Mutating a minibinder against a prolyl 4-hydroxylase domain protein

The target, a prolyl 4-hydroxylase alpha subunit Fe(2+) 2OG dioxygenase domain-containing protein: MIEVYDNFLPEEVFTPIKEYIFGGQMPWYYSSNSVKKGDNCPQFSHMCYANCIPISDVFERIKPVFATLNPIGINRVKFNATSRTPKIVKKPLHIDITGQCESPDPPYPNVPNYHICVIYFNDNNGYTYFEDGQKIESKENRAVIFEGDLLHAGTSCSDADLRVVLNIDYSKWL

The starting binder, 76 residues in four helices: MKEEMRKLMEEVRDIDSKEDLDELIEYLENKMKKNKEDLASYYALGNQYAQAIQKAIDMGYDKEALKEAQKEFRGR

Modelled complex:
């Protein structure tokens, strides 16, 4: 199931986060690929939480998000920023976490009732798309929440300098 | 923290009785309560709690009863 929520975060939570991530002090880390080596989809990212620990002080800034999301457990929290392209570029369809216990990297085991929340931090003509062709447009303070076993991907945008999202991989309450 | 979570994951994986699983679930709930003020630890423990609940489902526990028990736990 794919659920869309407009105005997902209270403004007093959303606005300070947006101001920080666009304000020039946010560290962004470059990658030559988005999903896999050779995919020609470079992006910037900032990992806030992984391996059962905060990776960055930015985690402190986004803690109020969890009051709205109400996860049972958190596997990964990461910002992605994709630079403008002349035409929208689709990233490859993928699953973030396979849920296999034998992976030596996080998450350590399966992520039960595994869900992904994508929160959009600016309006643009990029989108999140699914294997069945559904597209969720990037609208400021919109969240899309879906089962983590769904093949999905983001895109670039052509009408703003960046497309910025927060990705949260988490376990949902029954 | 990383090593503790690995040990808990292995314990959940290897449990084969409902009685032991019930005890582990209660342990995890109590430990999460004690860590409410440390969200990084709380959500890491929550990952293991979610695995224990999934194990319970796999062992034939009533899913609706588990859902109601989770609501009660959240309300404490």
């Amino acid at each position: 199931m794919i659920e869309v929520y407009d105005n997902f975060l209270p403004e007093e939570v959303f606005t300070p986060i947006k101001e920080y991530i666009f304000g020039g002090q946010m560290p962004w880390y470059y990658s030559s690929n988005s999903v896999k080596k050779g995919d020609n989809c470079p992006q910037f990212s900032h990992m806030c939480y992984a391996n059962c620990i905060p990776i960055s002080d930015v985690f402190e800034r986004i803690k109020p998000v969890f009051a709205t999301l109400n996860p049972i457990g958190i596997n990964r929290v990461k910002f992605n920023a994709t630079s403008r392209t002349p035409k929208i570029v689709k990233k490859p369809l993928h699953i973030d976490i396979t849920g296999q216990c034998e992976s030596p990297d996080p998450p350590y085991p399966n992520v039960p009732n595994y869900h992904i929340c994508v929160i959009y931090f600016n309006d643009n003509n990029g989108y999140t798309y699914f294997e069945d062709g559904q597209k969720i447009e990037s609208k400021e303070n919109r969240a899309v929440i879906f089962e983590g076993d769904l093949l999905h991907a983001g895109t670039s945008c052509s009408d703003a300098d960046l497309r910025v999202v927060l990705n949260i991989d988490y376990s949902k309450w029954l | 923290m990383k090593e503790e979570m690995r040990k808990l994951m292995e314990e959940v994986r290897d449990i084969d009785s409902k009685e032991d699983l019930d005890e582990l679930i209660e342990y995890l709930e109590n430990k999460m309560k004690k860590n409410k003020e440390d969200l990084a630890s709380y959500y890491a423990l929550g990952n293991q709690y979610a695995q224990a609940i999934q194990k319970a489902i796999d062992m034939g526990y009533d899913k609706e009863a588990l859902k109601e028990a989770q609501k009660e736990f959240r309300g404490r």

The site centers on the target's I72–I74 strand, flanked by helical F66, loops around P54 and P112, and the terminal W173 and L174. Binder helix 3 covers the strand, while helix 4 meets the terminus. Every structure and binding effect here is a model's prediction, not a measurement. Each design mutates the template, the best binder so far, and replaces it only if favored.

We begin with Y43W and R74M. Binder Y43 lies against target F66, P71, G73 and I74, and binder R74 against target W173. Predicted binding is weaker. The methionine keeps its partner, while the tryptophan trades target P71 for F59, so the larger ring may sit less comfortably.

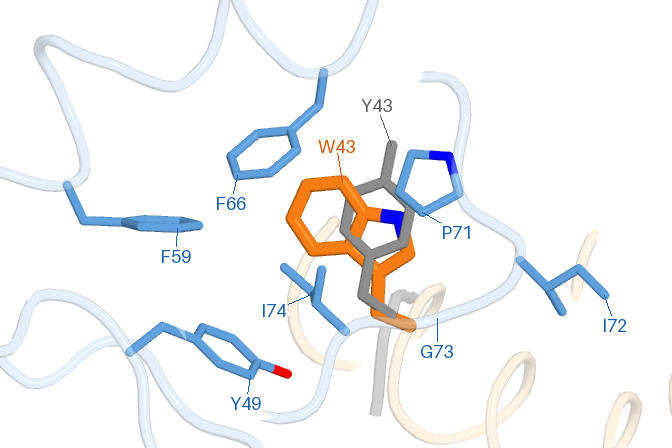
Y43W near target F66, P71 and I74, with the old side chain gray, the new one orange and target residues blue. Here and below, any dashes link polar atoms that lie close in one sampled model; the text follows the consensus of the predictions, so the two can differ.

Next come A44Y and N47V. The alanine grazes target Y49 and C52; the asparagine touches target G73 and hydrogen-bonds to the I74 backbone. The calculation disfavors the pair. The tyrosine reaches target C52 and the valine retains G73, but valine's side chain cannot hydrogen-bond, a plausible cost.

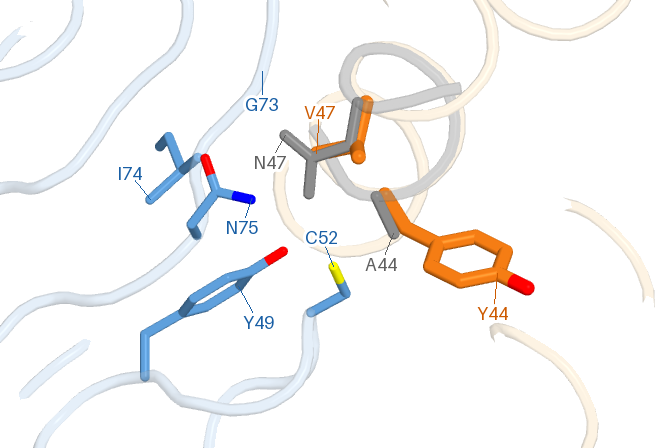
N47V and A44Y beside target Y49, C52, G73 and I74.

G46K changes a glycine skimming target I72 and G73, and R74Q an arginine lying on target W173. This design is far less likely to bind, by the model, which cannot place it reliably. I suspect there is no room for lysine so near the strand, though the glutamine may contribute.

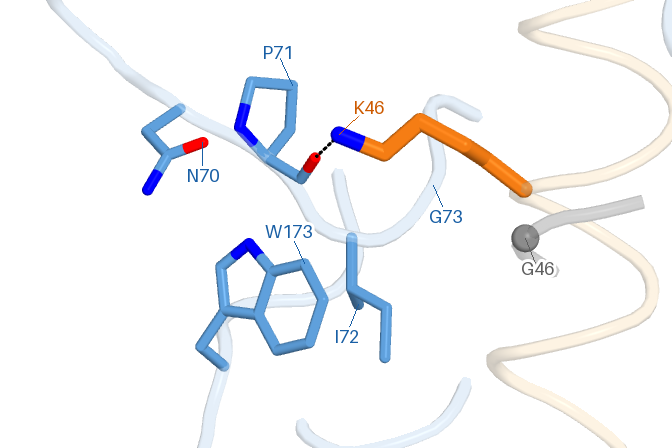
G46K by target I72 and G73.

M32Y and L39K replace a methionine just reaching target I72 and a leucine against target K63. They are predicted to impair binding. The tyrosine finds target W173, but the lysine has no stable partner, and contacts with target P54 and G73 lapse. Repulsion between the two lysines could be responsible.

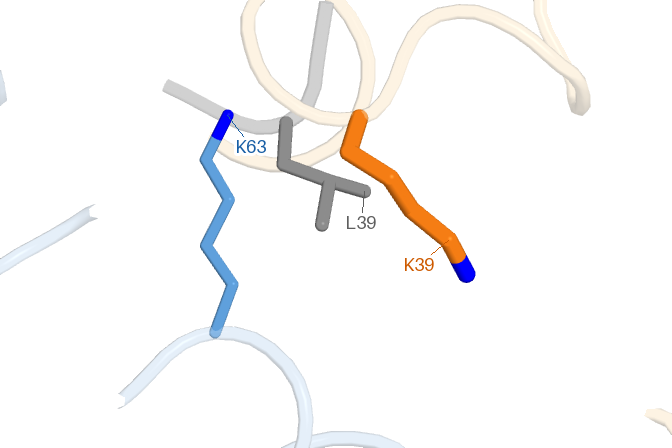
L39K with target K63.

In helix 4, K67E and Q70R alter residues touching target L174; the glutamine also meets W173 and hydrogen-bonds to the L174 backbone. Predicted binding is essentially unchanged. The glutamate still touches target L174, while the arginine only brushes W173. The lost hydrogen bond may be dispensable, or offset by new contacts with target C52 and N70.

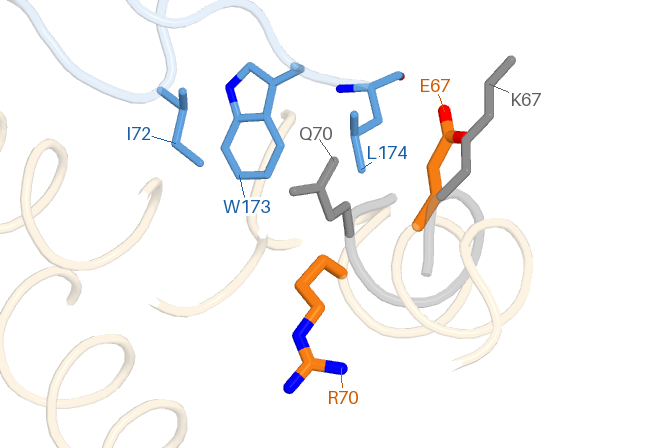
Q70R and K67E near target W173 and L174.

A50M and I53L follow, where the alanine sits against target I72 and P112 and the isoleucine against L174. The calculation has no real preference. The leucine keeps its contact and the methionine extends to target W173 and L174, but binder Y49 loses target W173, so gains and losses may cancel.

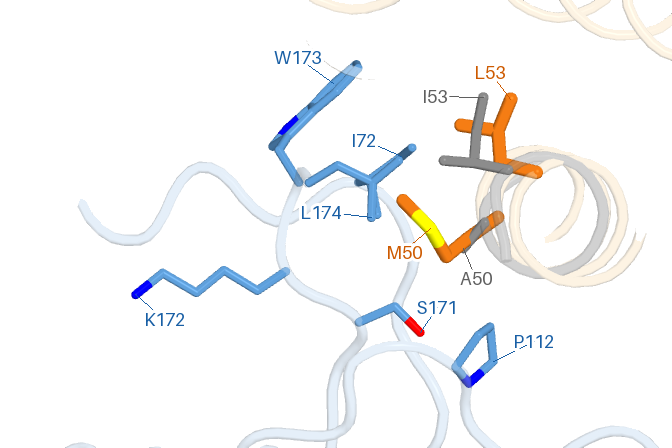
A50M and I53L among target I72, P112, W173 and L174.

Now take R6L and Y49R. Binder R6 grazes target Y108, and binder Y49 rests on target I72 and W173. Predicted binding is much weaker. The leucine only skims target E102, and the new arginine hardly engages the tyrosine's partners. Replacing a ring with a charge on this hydrophobic patch is the likelier cause.

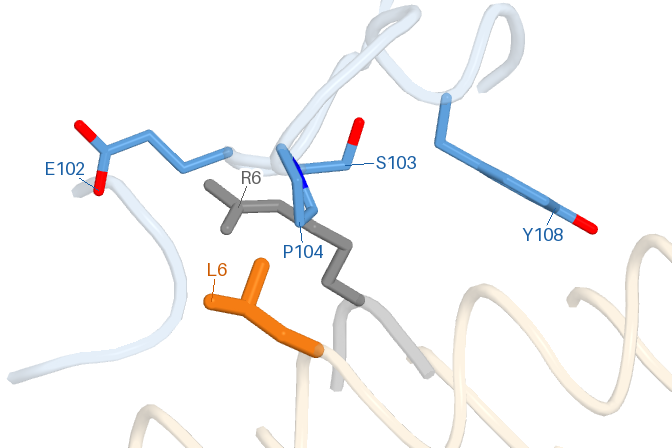
R6L near target E102 and Y108.

K2R, at a lysine lightly touching target Y108, is paired with Q70V, at the glutamine on target W173 and L174. By the model, binding is about as likely as before. The arginine meets target N51 and the valine keeps only W173, again suggesting that the hydrogen bond to L174 is expendable.

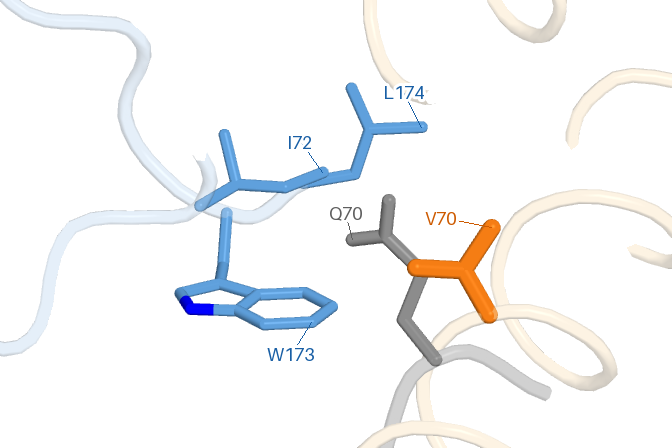
Q70V beside target W173 and L174.

Y43R and A50S change the ring on target F66 and the strand, and the alanine on target I72 and P112. The calculation strongly disfavors them and yields no dependable binding arrangement. Both put polar groups against largely nonpolar surface, so either could be responsible.

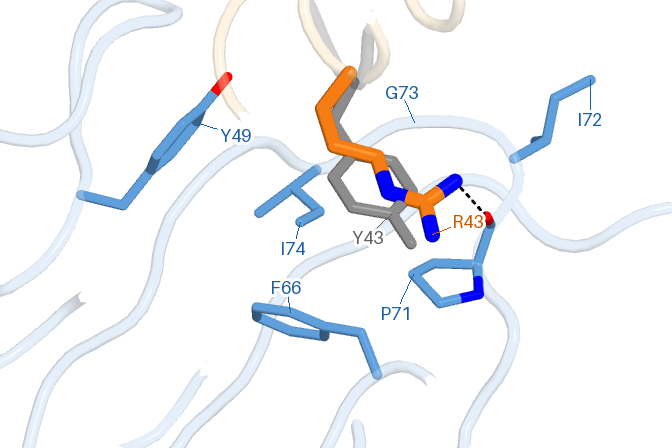
Y43R with target F66, P71 and I74.

K2R returns with A40G; the lysine is marginal to target Y108, and the alanine contacts target P54. Predicted binding is stronger, making this the template. The arginine only brushes target N51, but the binder backbone at 40 and 44 now hydrogen-bonds to target Y49. Removing the methyl may allow a closer approach, although the bond at 44 also appeared without A40G.

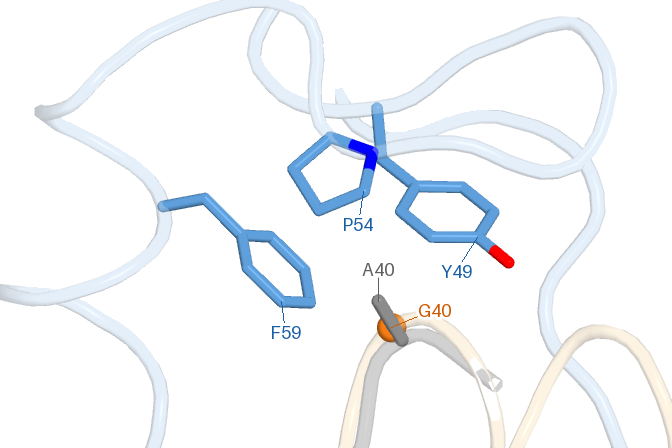
A40G near target Y49, P54 and F59.

Y43F and A50M revisit the tyrosine on target F66 and the strand, and the alanine on target I72 and P112. Predicted binding holds level. Phenylalanine keeps the tyrosine's partners and adds target F59, suggesting the hydroxyl matters little. Methionine reaches target L174, while binder Y49 again loses W173.

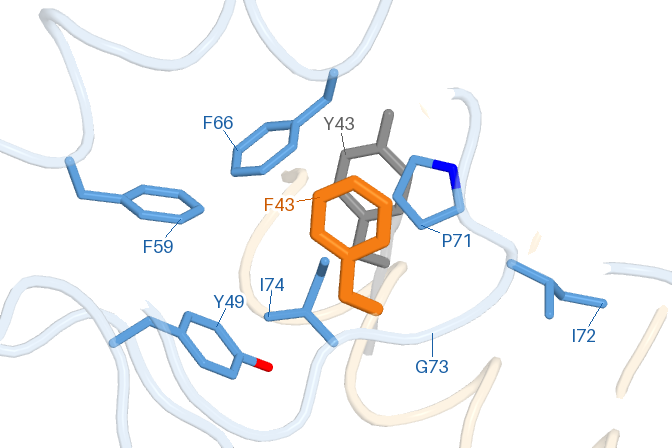
Y43F among target F59, F66, P71 and I74.

Y43V changes that same tyrosine, alongside L66W at a leucine glancing off target L174. Together they are predicted to impair binding severely. The valine touches target Y49 and the strand but misses F66 and P71, probably being too short. The tryptophan adds no firm contact, and binder I53 and I57 lose target L174, so it may also contribute.

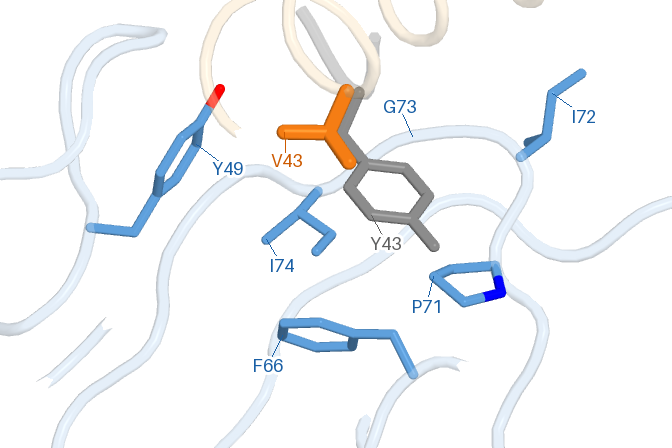
Y43V with target Y49, F66, P71 and I74.

Then come Y49F, at the binder ring on target I72 and W173, and Q54Y, at a glutamine on target P112. The calculation is indifferent. Phenylalanine preserves both contacts, so the ring seems to be what counts. The new tyrosine adds target N113 and L174 without evident benefit.

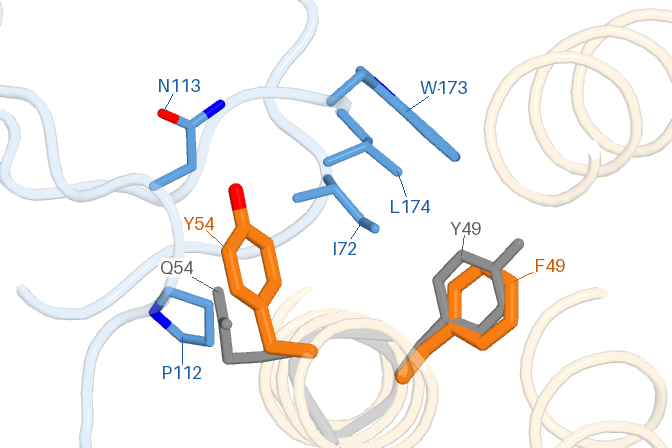
Q54Y and Y49F near target I72, P112, W173 and L174.

L28I alters a residue with no persistent target contact, and Q51L a glutamine that touches target P112 and hydrogen-bonds to the N110 backbone. The pair is predicted to improve binding and is carried forward. Leucine keeps P112, binder N47 and Q48 engage target Q100, and binder Y43 gains a backbone hydrogen bond with target I74. A nonpolar residue may suit this proline-rich loop, though L28I could act indirectly.

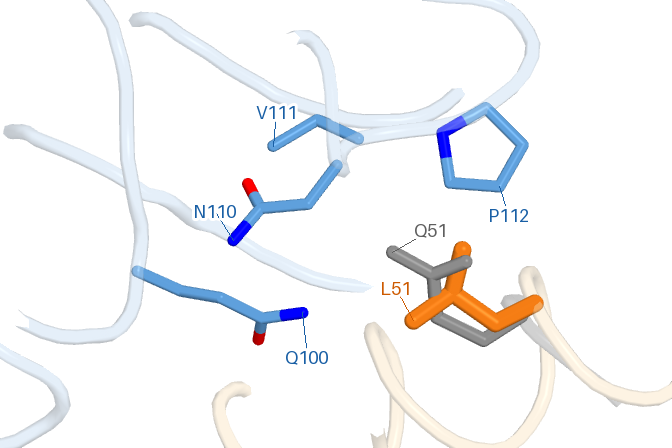
Q51L beside target Q100, N110, V111 and P112.

E26K, with no lasting target contact, accompanies Q70V, at the glutamine on target W173 and L174. The model finds this design more likely to bind, and it becomes the template. Valine retains W173; binder I57 and K67 release target L174, while binder R13 and L51 gain target P109, and L51 also V111. The binder may settle toward that loop, but since Q70V came out neutral with K2R earlier, it cannot take sole credit.

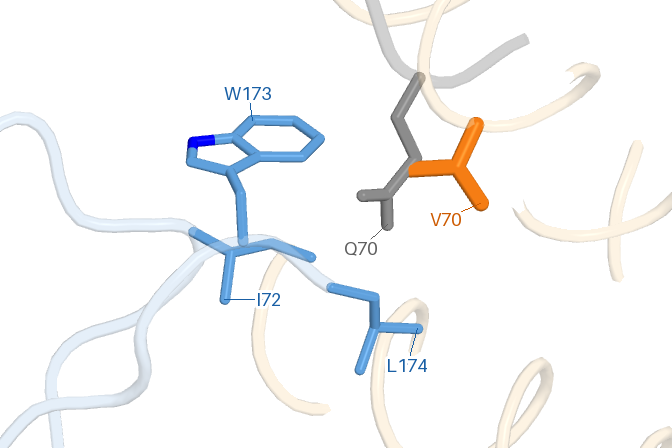
Q70V with target I72, W173 and L174.

R6W and A50F replace the arginine grazing target Y108 and the alanine on target I72 and P112. Predicted binding weakens. Tryptophan covers target P107 through P109, and phenylalanine keeps I72 but exchanges P112 for V111, N113 and S171. Binder R13 and L51 lose target P109, and binder Y49 loses W173. A rigid ring at 50 may displace neighbors more than flexible methionine does.

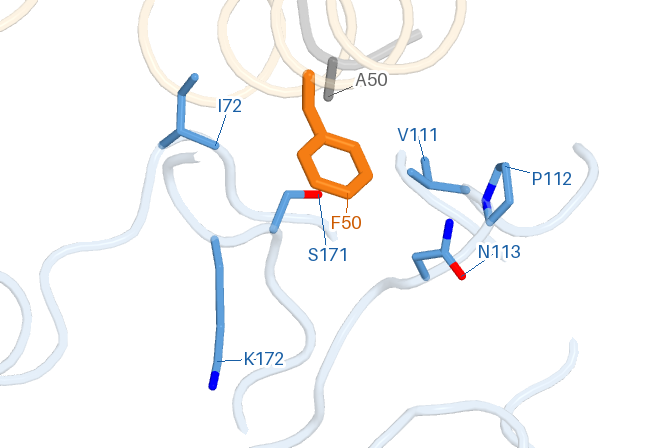
A50F among target I72, V111, P112 and S171.

E10Q changes a glutamate now lying against target Y108, and N30D an asparagine with no regular target partner. The calculation disfavors this design. Neither new residue holds a target contact, and the binder also loses contacts with target N51, P109 and V111. Helix 1 may loosen, but the contacts don't show why.

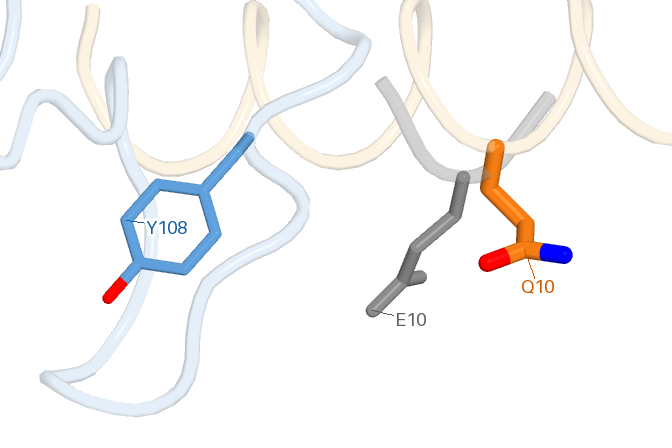
E10Q near target Y108.

The best design carries K2R, E26K, L28I, A40G, Q51L and Q70V: MREEMRKLMEEVRDIDSKEDLDELIKYIENKMKKNKEDLGSYYALGNQYALAIQKAIDMGYDKEALKEAVKEFRGR

Its predicted binding is much stronger than the starting binder's, and its modelled interface is confident.

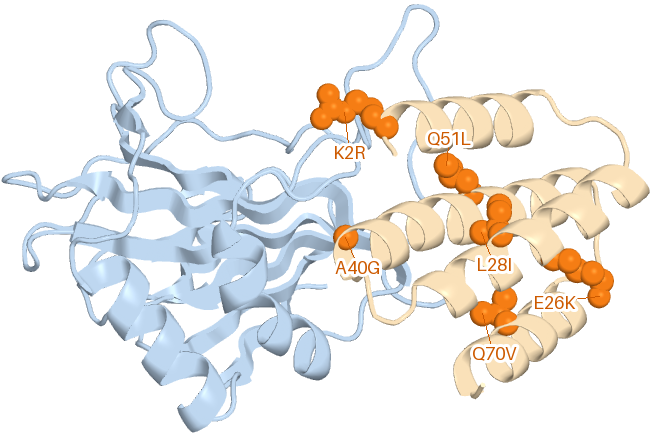
The final complex, with the target pale blue, the binder pale orange and side chains that differ from the start as orange spheres.

Because mutations came in pairs, the lessons are inferences. The predictions favor a binder whose helix 3 lies close along the target strand, with tyrosine or phenylalanine at 43 against target F66 and P71, and at 49 against target I72 and W173. They favor binder glycines at 40 and 46, asparagine at 47 to hydrogen-bond with the target I74 backbone, alanine or methionine at 50, and leucine at 51 against the target P109–P112 loop. Around this core, binder V70, F73 and R74 cover target W173, and binder M9, E10 and R13 meet target Y108 and P109.

The calculation disfavors designs with a charge at binder 43 or 49, valine or tryptophan at 43, serine or phenylalanine at 50, or lysine at 46 or facing target K63. Extra contact with target L174 brings no predicted gain by itself.